# Side-chain substitutions in a minibinder against a DUF4325 protein

A helical proline, with a serine and an asparagine close by, marked the binding site on the target, a DUF4325 domain-containing protein from Gammaproteobacteria. All structures were predicted, and every binding outcome was computed from their interfaces rather than measured.

Target sequence: MNTIKVYDLTGRNAISMQKGDKIYQILIENIMEKQKTILDFKDVSLFASPFFNAAIGHLLKDITIDELLIYMEPTNLNDTGKELLNLVISNALSFYSEKENKSE

Starting 74-residue minibinder: SDNLSKATRDKLIVLVVLFKAIIKYIENAAKGDEDEDYGFRYLNTTQEIAIAIKGVPPKDREEVLRLIAEELAQ

Co-folded model of the target and the binder:
Amino acid sequence: MNTIKVYDLTGRNAISMQKGDKIYQILIENIMEKQKTILDFKDVSLFASPFFNAAIGHLLKDITIDELLIYMEPTNLNDTGKELLNLVISNALSFYSEKENKSE
Amino acid sequence: SDNLSKATRDKLIVLVVLFKAIIKYIENAAKGDEDEDYGFRYLNTTQEIAIAIKGVPPKDREEVLRLIAEELAQ
């Protein structure tokens, strides 16, 4: 189990794709090693979809929602962040489900 | 500007990031760099911009747009 202080990577504003990519790389490496990651969002106050799409939504290209829920747990996420993360996950599931159907 | 509320200043920060993301998407598409991931990375960015702009009080929209343009020009 690994705990990442997101603030140390993003500061107060988790809004950019580039910072999201940093989180993605940590998550995918830990998932490949079958290690759970806790993302601690303490003191991170501002969010935008490019961050969550890159960091977490992108995982759903290659892993299932069940695997995501096993290997990643956000903590201390404010209400805006929770709402946006839920939207990002929902949209990623729809996006990759439609893509999978088309590749049939 | 010091007359913008905190909520409006937060929207400005988000809007700058969203516009930068769209510009990056367009630049990648113009280069023919069509990674399957690019469409997802920019998913809902235009909808998010529309929501944020609608949340800016009308009296502040001209100043917010000007500040966005200044930030993008750097």
């Amino acid at each position: 189990m690994n705990t990442i202080k997101v603030y140390d990577l993003t500061g107060r504003n988790a809004i950019s794709m580039q910072k999201g990519d940093k989180i993605y790389q940590i998550l995918i490496e830990n998932i490949m090693e079958k290690q759970k990651t806790i993302l601690d969002f303490k003191d991170v106050s501002l969010f935008a979809s490019p961050f969550f799409n890159a960091a977490i939504g992108h995982l759903l290209k290659d892993i299932t929602i069940d695997e995501l829920l096993i290997y990643m747990e956000p903590t201390n996420l404010n209400d805006t962040g929770k709402e946006l993360l839920n939207l990002v996950i929902s949209n990623a599931l729809s996006f990759y489900s439609e893509k999978e159907n088309k590749s049939e | 500007s010091d007359n913008l509320s905190k909520a409006t200043r937060d929207k400005l920060i988000v809007l700058v990031v969203l516009f930068k993301a769209i510009i990056k998407y367009i630049e990648n598409a113009a280069k023919g760099d069509e990674d399957e991931d690019y469409g997802f990375r920019y998913l809902n960015t235009t909808q998010e911009i529309a929501i944020a702009i609608k949340g800016v009080p009308p009296k502040d929209r001209e100043e917010v747009l000007r500040l966005i343009a200044e930030e993008l020009a750097q």

Binder helix 1 lay against target Ile15, Leu46 and Pro50, while helix 2 reached from target Ser49 to Phe95 and Tyr96. Each mutant was made from, and compared with, the best design so far, called the reference.

## Helix 1 packing and the face of helix 2

Binder Val17 to Leu with Leu18 to Tyr ranked about level with the starting design and was not kept. Leu17 retained target Ile15 and added Pro50, while Tyr18 exchanged Pro50 for packing on target Ala48 and a hydrogen bond to the Ser49 backbone. The pose shifted, and gains at target Leu87 may have offset losses at Lys61 and Tyr96.

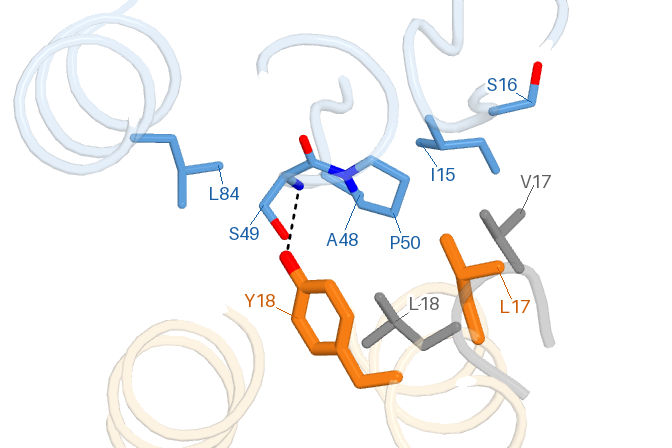
Val17 to Leu and Leu18 to Tyr near target Ile15, Ala48, Ser49 and Pro50, with old side chains gray, new ones orange and target residues blue. Only one of the repeated predictions is pictured each time, with dashes for its possible hydrogen bonds; only those that persist from model to model count as bonds in the text.

Binder Leu43 to Phe left predicted affinity essentially unchanged. The ring stayed against target Asn91 and reached Phe95, but a backbone hydrogen bond to Asn53 disappeared, suggesting an even trade. Leucine remained.

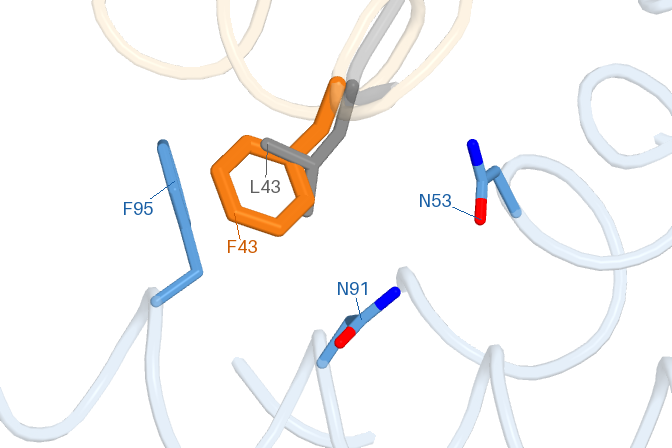
Leu43 to Phe beside target Asn53, Asn91 and Phe95.

Binder Glu48 to Lys was predicted to bind worse. Glutamate had hydrogen-bonded to the backbone and side chain of target Ser49, whereas the mutant could not be placed reliably. Lysine cannot accept hydrogen bonds, which may have mattered here.

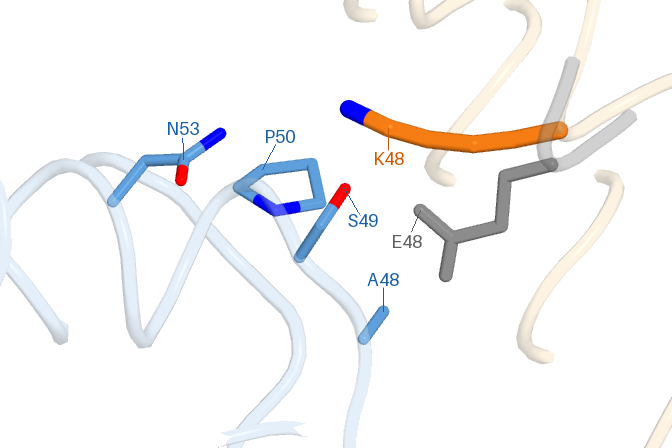
Glu48 to Lys, overlaid on the earlier pose, near target Ala48 and Ser49.

Binder Val14 to Ile made no appreciable difference to the ranking and was dropped. Both side chains rested on target Leu46, so the extra carbon apparently found nothing new to cover.

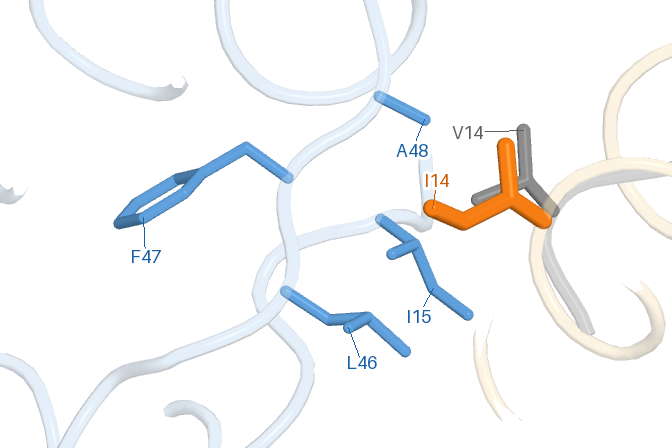
Val14 to Ile beside target Ile15 and Leu46.

## Helix 2 along target Asn53 and Asn91

Binder Phe40 to His came out ahead in the prediction and became the reference. Histidine kept the packing against target Ala92, Phe95 and Tyr96, and touched Asn91 in place of Asn53 and Gly57. A smaller, polar ring may suit this mixture of aromatic and amide groups. Elsewhere, binder Ala21 and Tyr25 met target Pro50 and Met17, respectively, although salt bridges to target Asp21 and Lys61 were lost.

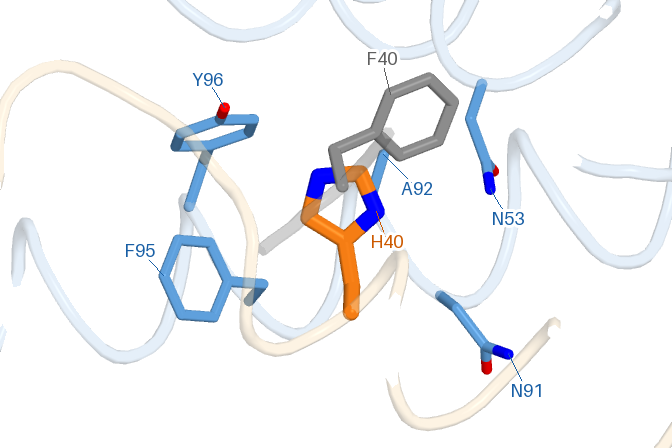
Phe40 to His, with the old binder overlaid on the new pose, near target Asn91, Ala92, Phe95 and Tyr96.

Binder Leu43 to Lys ranked much like the His40 reference, which was retained. Leucine had only grazed target Asn91; lysine packed against it, and binder Thr45 gained a hydrogen bond to target Ser49, without evident benefit.

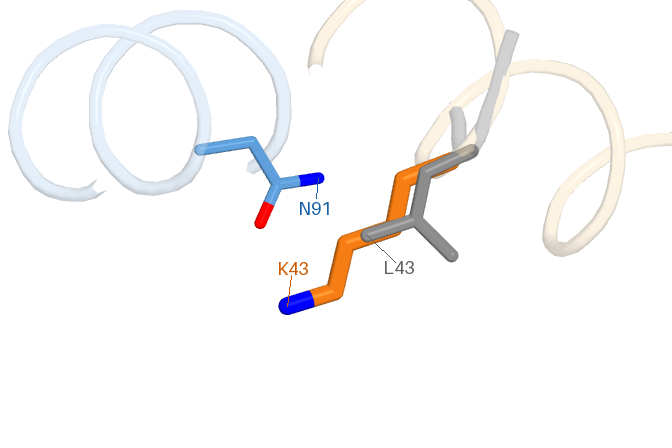
Leu43 to Lys beside target Asn91.

With binder Asn44 to Ser and Glu48 to Asn together, predicted affinity increased greatly, and both entered the reference. Ser44 kept a hydrogen bond to target Asn91 but gave up that to Asn53. Asn48 still bonded to the target Ser49 backbone and touched Leu84, while the Ser49 side chain now bonded to binder Thr45. The backbone of binder Arg41 also gained a bond to target Asn53. Shorter side chains may have let the helix settle closer, although this mutant could not apportion the credit.

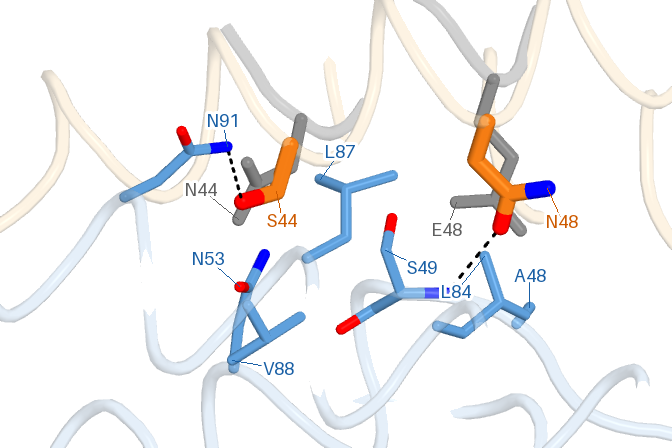
Asn44 to Ser and Glu48 to Asn near target Ser49, Asn53, Leu84 and Asn91.

Binder Arg41 to Ile with Ser44 to Gly gave a far poorer predicted binder. Ile41 still touched target Asn53 but lacked the backbone hydrogen bond, and glycine, having no hydroxyl, merely brushed Asn91. The bond from binder Thr45 to target Ser49 also vanished. Either substitution could have been responsible.

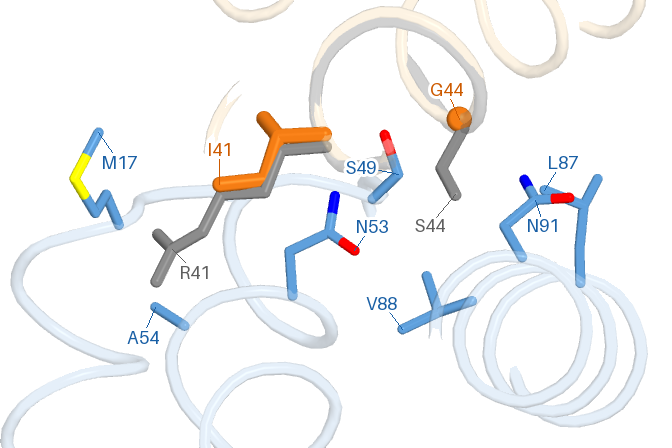
Arg41 to Ile and Ser44 to Gly near target Ser49, Asn53 and Asn91.

Returning binder Ser44 to Asn ranked far worse. Asparagine bonded to target Asn53 and Asn91 and packed against Val88, yet binder Ala21, Tyr25 and Thr45 lost their respective contacts with target Pro50, Met17 and Ser49. This isolated the value of serine alongside Asn48, and suggested that the larger residue made local contacts at the expense of overall fit.

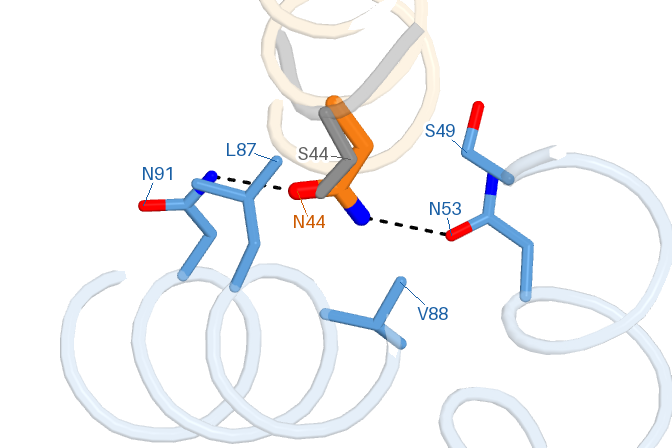
Ser44 to Asn among target Asn53, Val88 and Asn91.

## The edges of the interface

Binder Ile51 to Lys was predicted to bind far worse. Isoleucine had only skimmed target Glu83 and Leu87, and the mutant had no dependable pose. Such light contacts did not explain so large an effect.

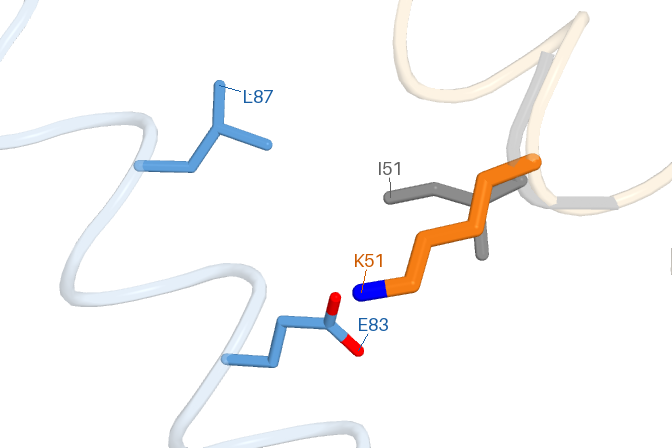
Ile51 to Lys, overlaid on the earlier pose, near target Glu83 and Leu87.

Binder Lys6 to Tyr came out about even and was not carried forward. It removed a positive charge near target Arg12, but tyrosine found no steady partner. Neither that relief nor a new salt bridge from binder Glu36 to target Lys99 appeared to count for much.

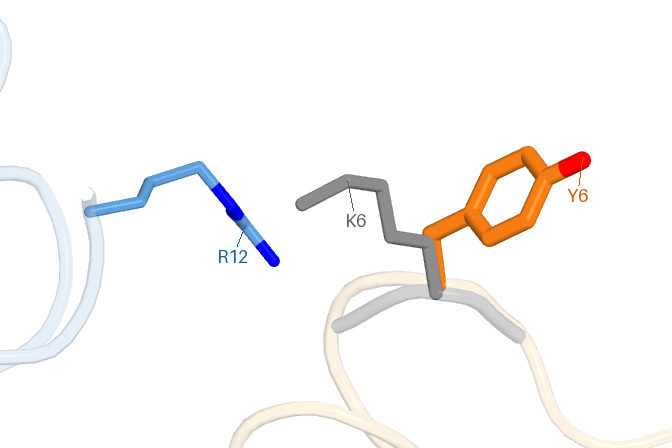
Lys6 to Tyr near target Arg12.

## Around target Ser49, Pro50 and Leu87

Binder Thr45 to Ile with Asn48 to Gln came out behind in the prediction. Isoleucine forfeited threonine's hydrogen bonds to target Ser49 and Asn53. Gln48 bonded to Ser49 and reached the target Phe47 backbone, but helix 1 lost contacts with Pro50 and Met17. The missing hydroxyl, the longer amide or both may have unsettled the fit.

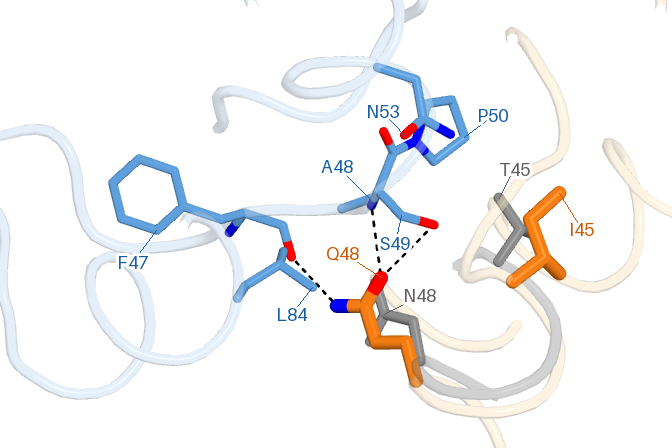
Thr45 to Ile and Asn48 to Gln near target Phe47, Ser49 and Asn53.

Binder Gln47 to Leu sharply decreased predicted affinity. Glutamine had lain against target Leu87 while hydrogen-bonding to Asn91, and leucine could offer only the packing. The mutant's placement was uncertain, so loss of that bond remained an inferred cause.

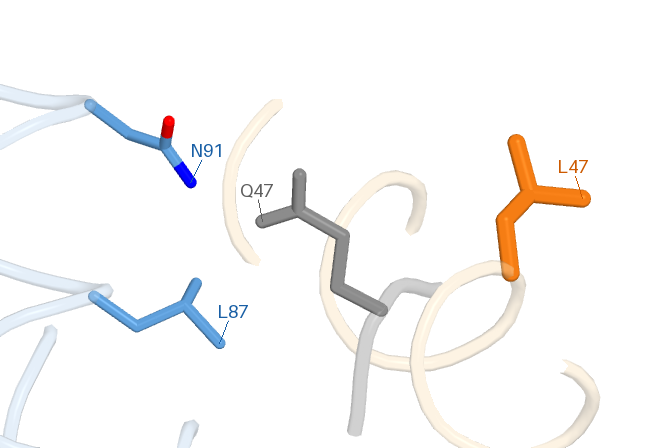
Gln47 to Leu, overlaid on the earlier pose, beside target Leu87 and Asn91.

Binder Leu18 to Tyr, this time alone, ranked far worse. Leucine had packed against target Pro50, and no reliable pose emerged with the bulkier ring. Tyrosine had been tolerated alongside Leu17 in the starting design, so its effect probably depended on its neighbours or on freedom to shift.

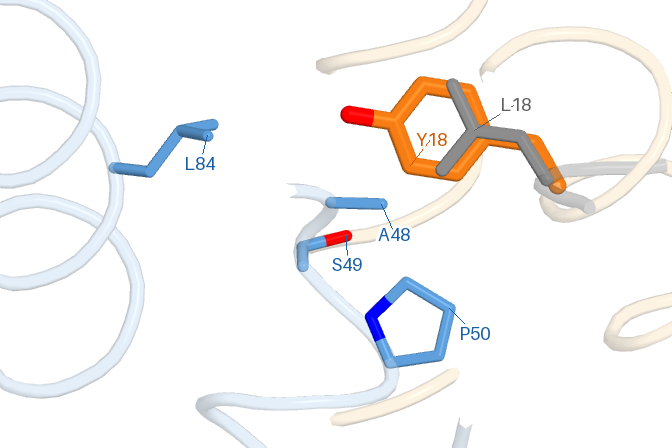
Leu18 to Tyr near target Ala48, Ser49 and Pro50.

The mutant combining binder Leu43 to Lys and Thr45 to Ile was a much poorer predicted binder. Leu43 had touched target Asn91, and Thr45 had bonded to Ser49 and Asn53; their replacements could not be positioned with confidence. Because Lys43 had been neutral earlier, suspicion fell on Ile45, although it was never tested alone.

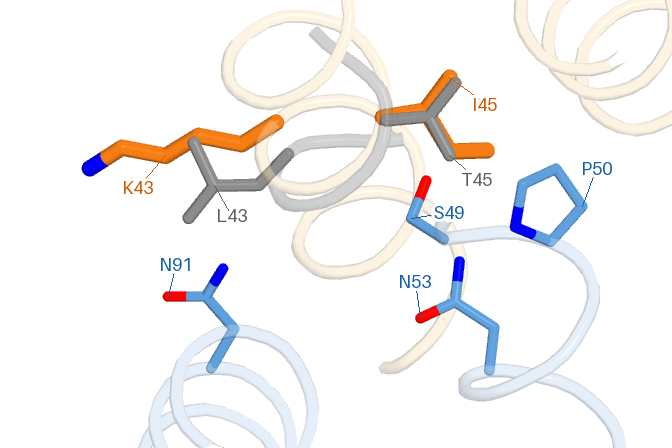
Leu43 to Lys and Thr45 to Ile, overlaid on the earlier pose, near target Ser49, Asn53 and Asn91.

## The Asn91 contacts and the binder loop

Binder Leu43 to Phe with Gln47 to Met fell far behind in the prediction. Phe43 preserved the packing on target Asn91 and Met47 that on Leu87, but glutamine's hydrogen bond to Asn91 was gone.

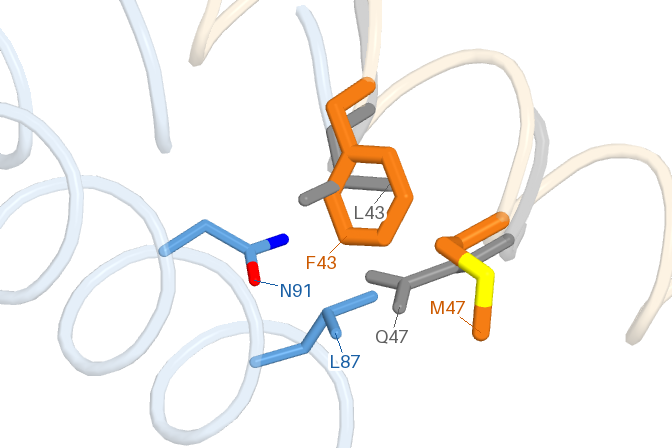
Leu43 to Phe and Gln47 to Met beside target Leu87 and Asn91.

Binder Gln47 to Met alone was also predicted to bind far worse, so the decline did not require Phe43. No trustworthy pose was obtained. Methionine, like leucine, lacks an amide, which again suggested that packing on target Leu87 was insufficient without the bond to Asn91.

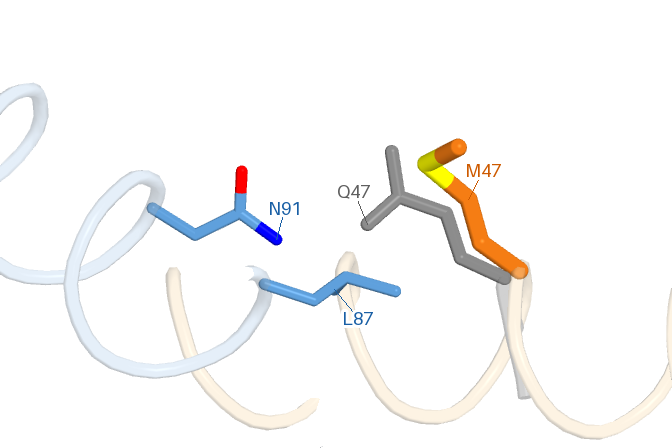
Gln47 to Met, overlaid on the earlier pose, beside target Leu87 and Asn91.

With binder Glu36 to Gly and Ser44 to Asn, predicted affinity decreased steeply. Loop position 36 made only glancing contacts, with target Lys61 before and Phe95 and Lys99 afterwards. Asn44 again bonded to target Asn53 and Asn91 while binder Ala21, Tyr25 and Thr45 lost contacts. This echoed Asn44 alone, leaving the role of glycine unresolved.

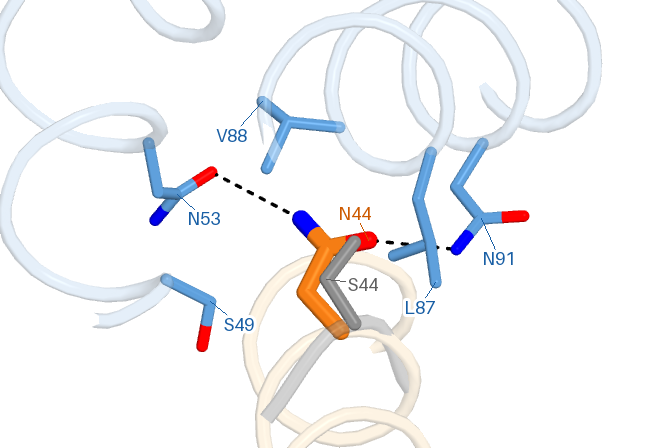
Ser44 to Asn near target Asn53, Leu87, Val88 and Asn91.

## The interface as a whole

The best design carried Phe40 to His, Asn44 to Ser and Glu48 to Asn. It ranked far better than the start and had a confidently predicted interface.

Final sequence: SDNLSKATRDKLIVLVVLFKAIIKYIENAAKGDEDEDYGHRYLSTTQNIAIAIKGVPPKDREEVLRLIAEELAQ

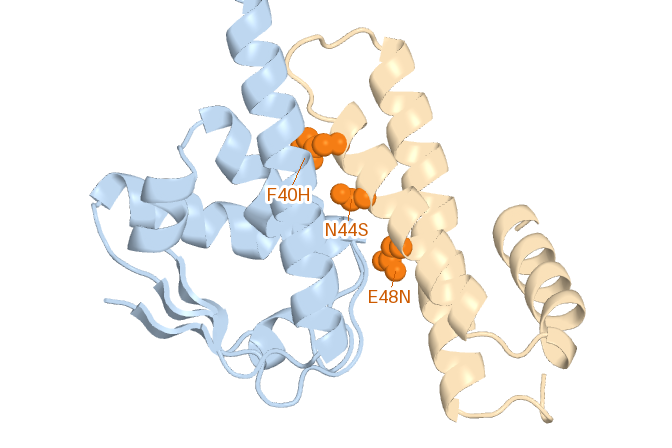
The final complex, with the target pale blue, the binder pale orange and side chains differing from the start as orange spheres.

The predictions favored compact polar side chains on binder helix 2, facing target Ser49, Asn53 and Asn91. Single substitutions supported histidine at 40 against target Phe95 and Tyr96, a small serine at 44, and glutamine at 47, the latter two bonding to Asn91. The Thr45 hydroxyl and short Asn48 amide belonged to the same network, though their support came from paired substitutions. On helix 1, the favored design set aliphatic residues at 13, 14, 17 and 18 against target Leu46, Ile15 and Pro50.

Binder positions 6, 14 and 43 tolerated the single substitutions tried. The predictions disfavored lysine at 48 or 51, hydrophobic replacements at 47 and probably 45, and, in the final setting, tyrosine at 18 or asparagine at 44, even though that asparagine made more local contacts than serine.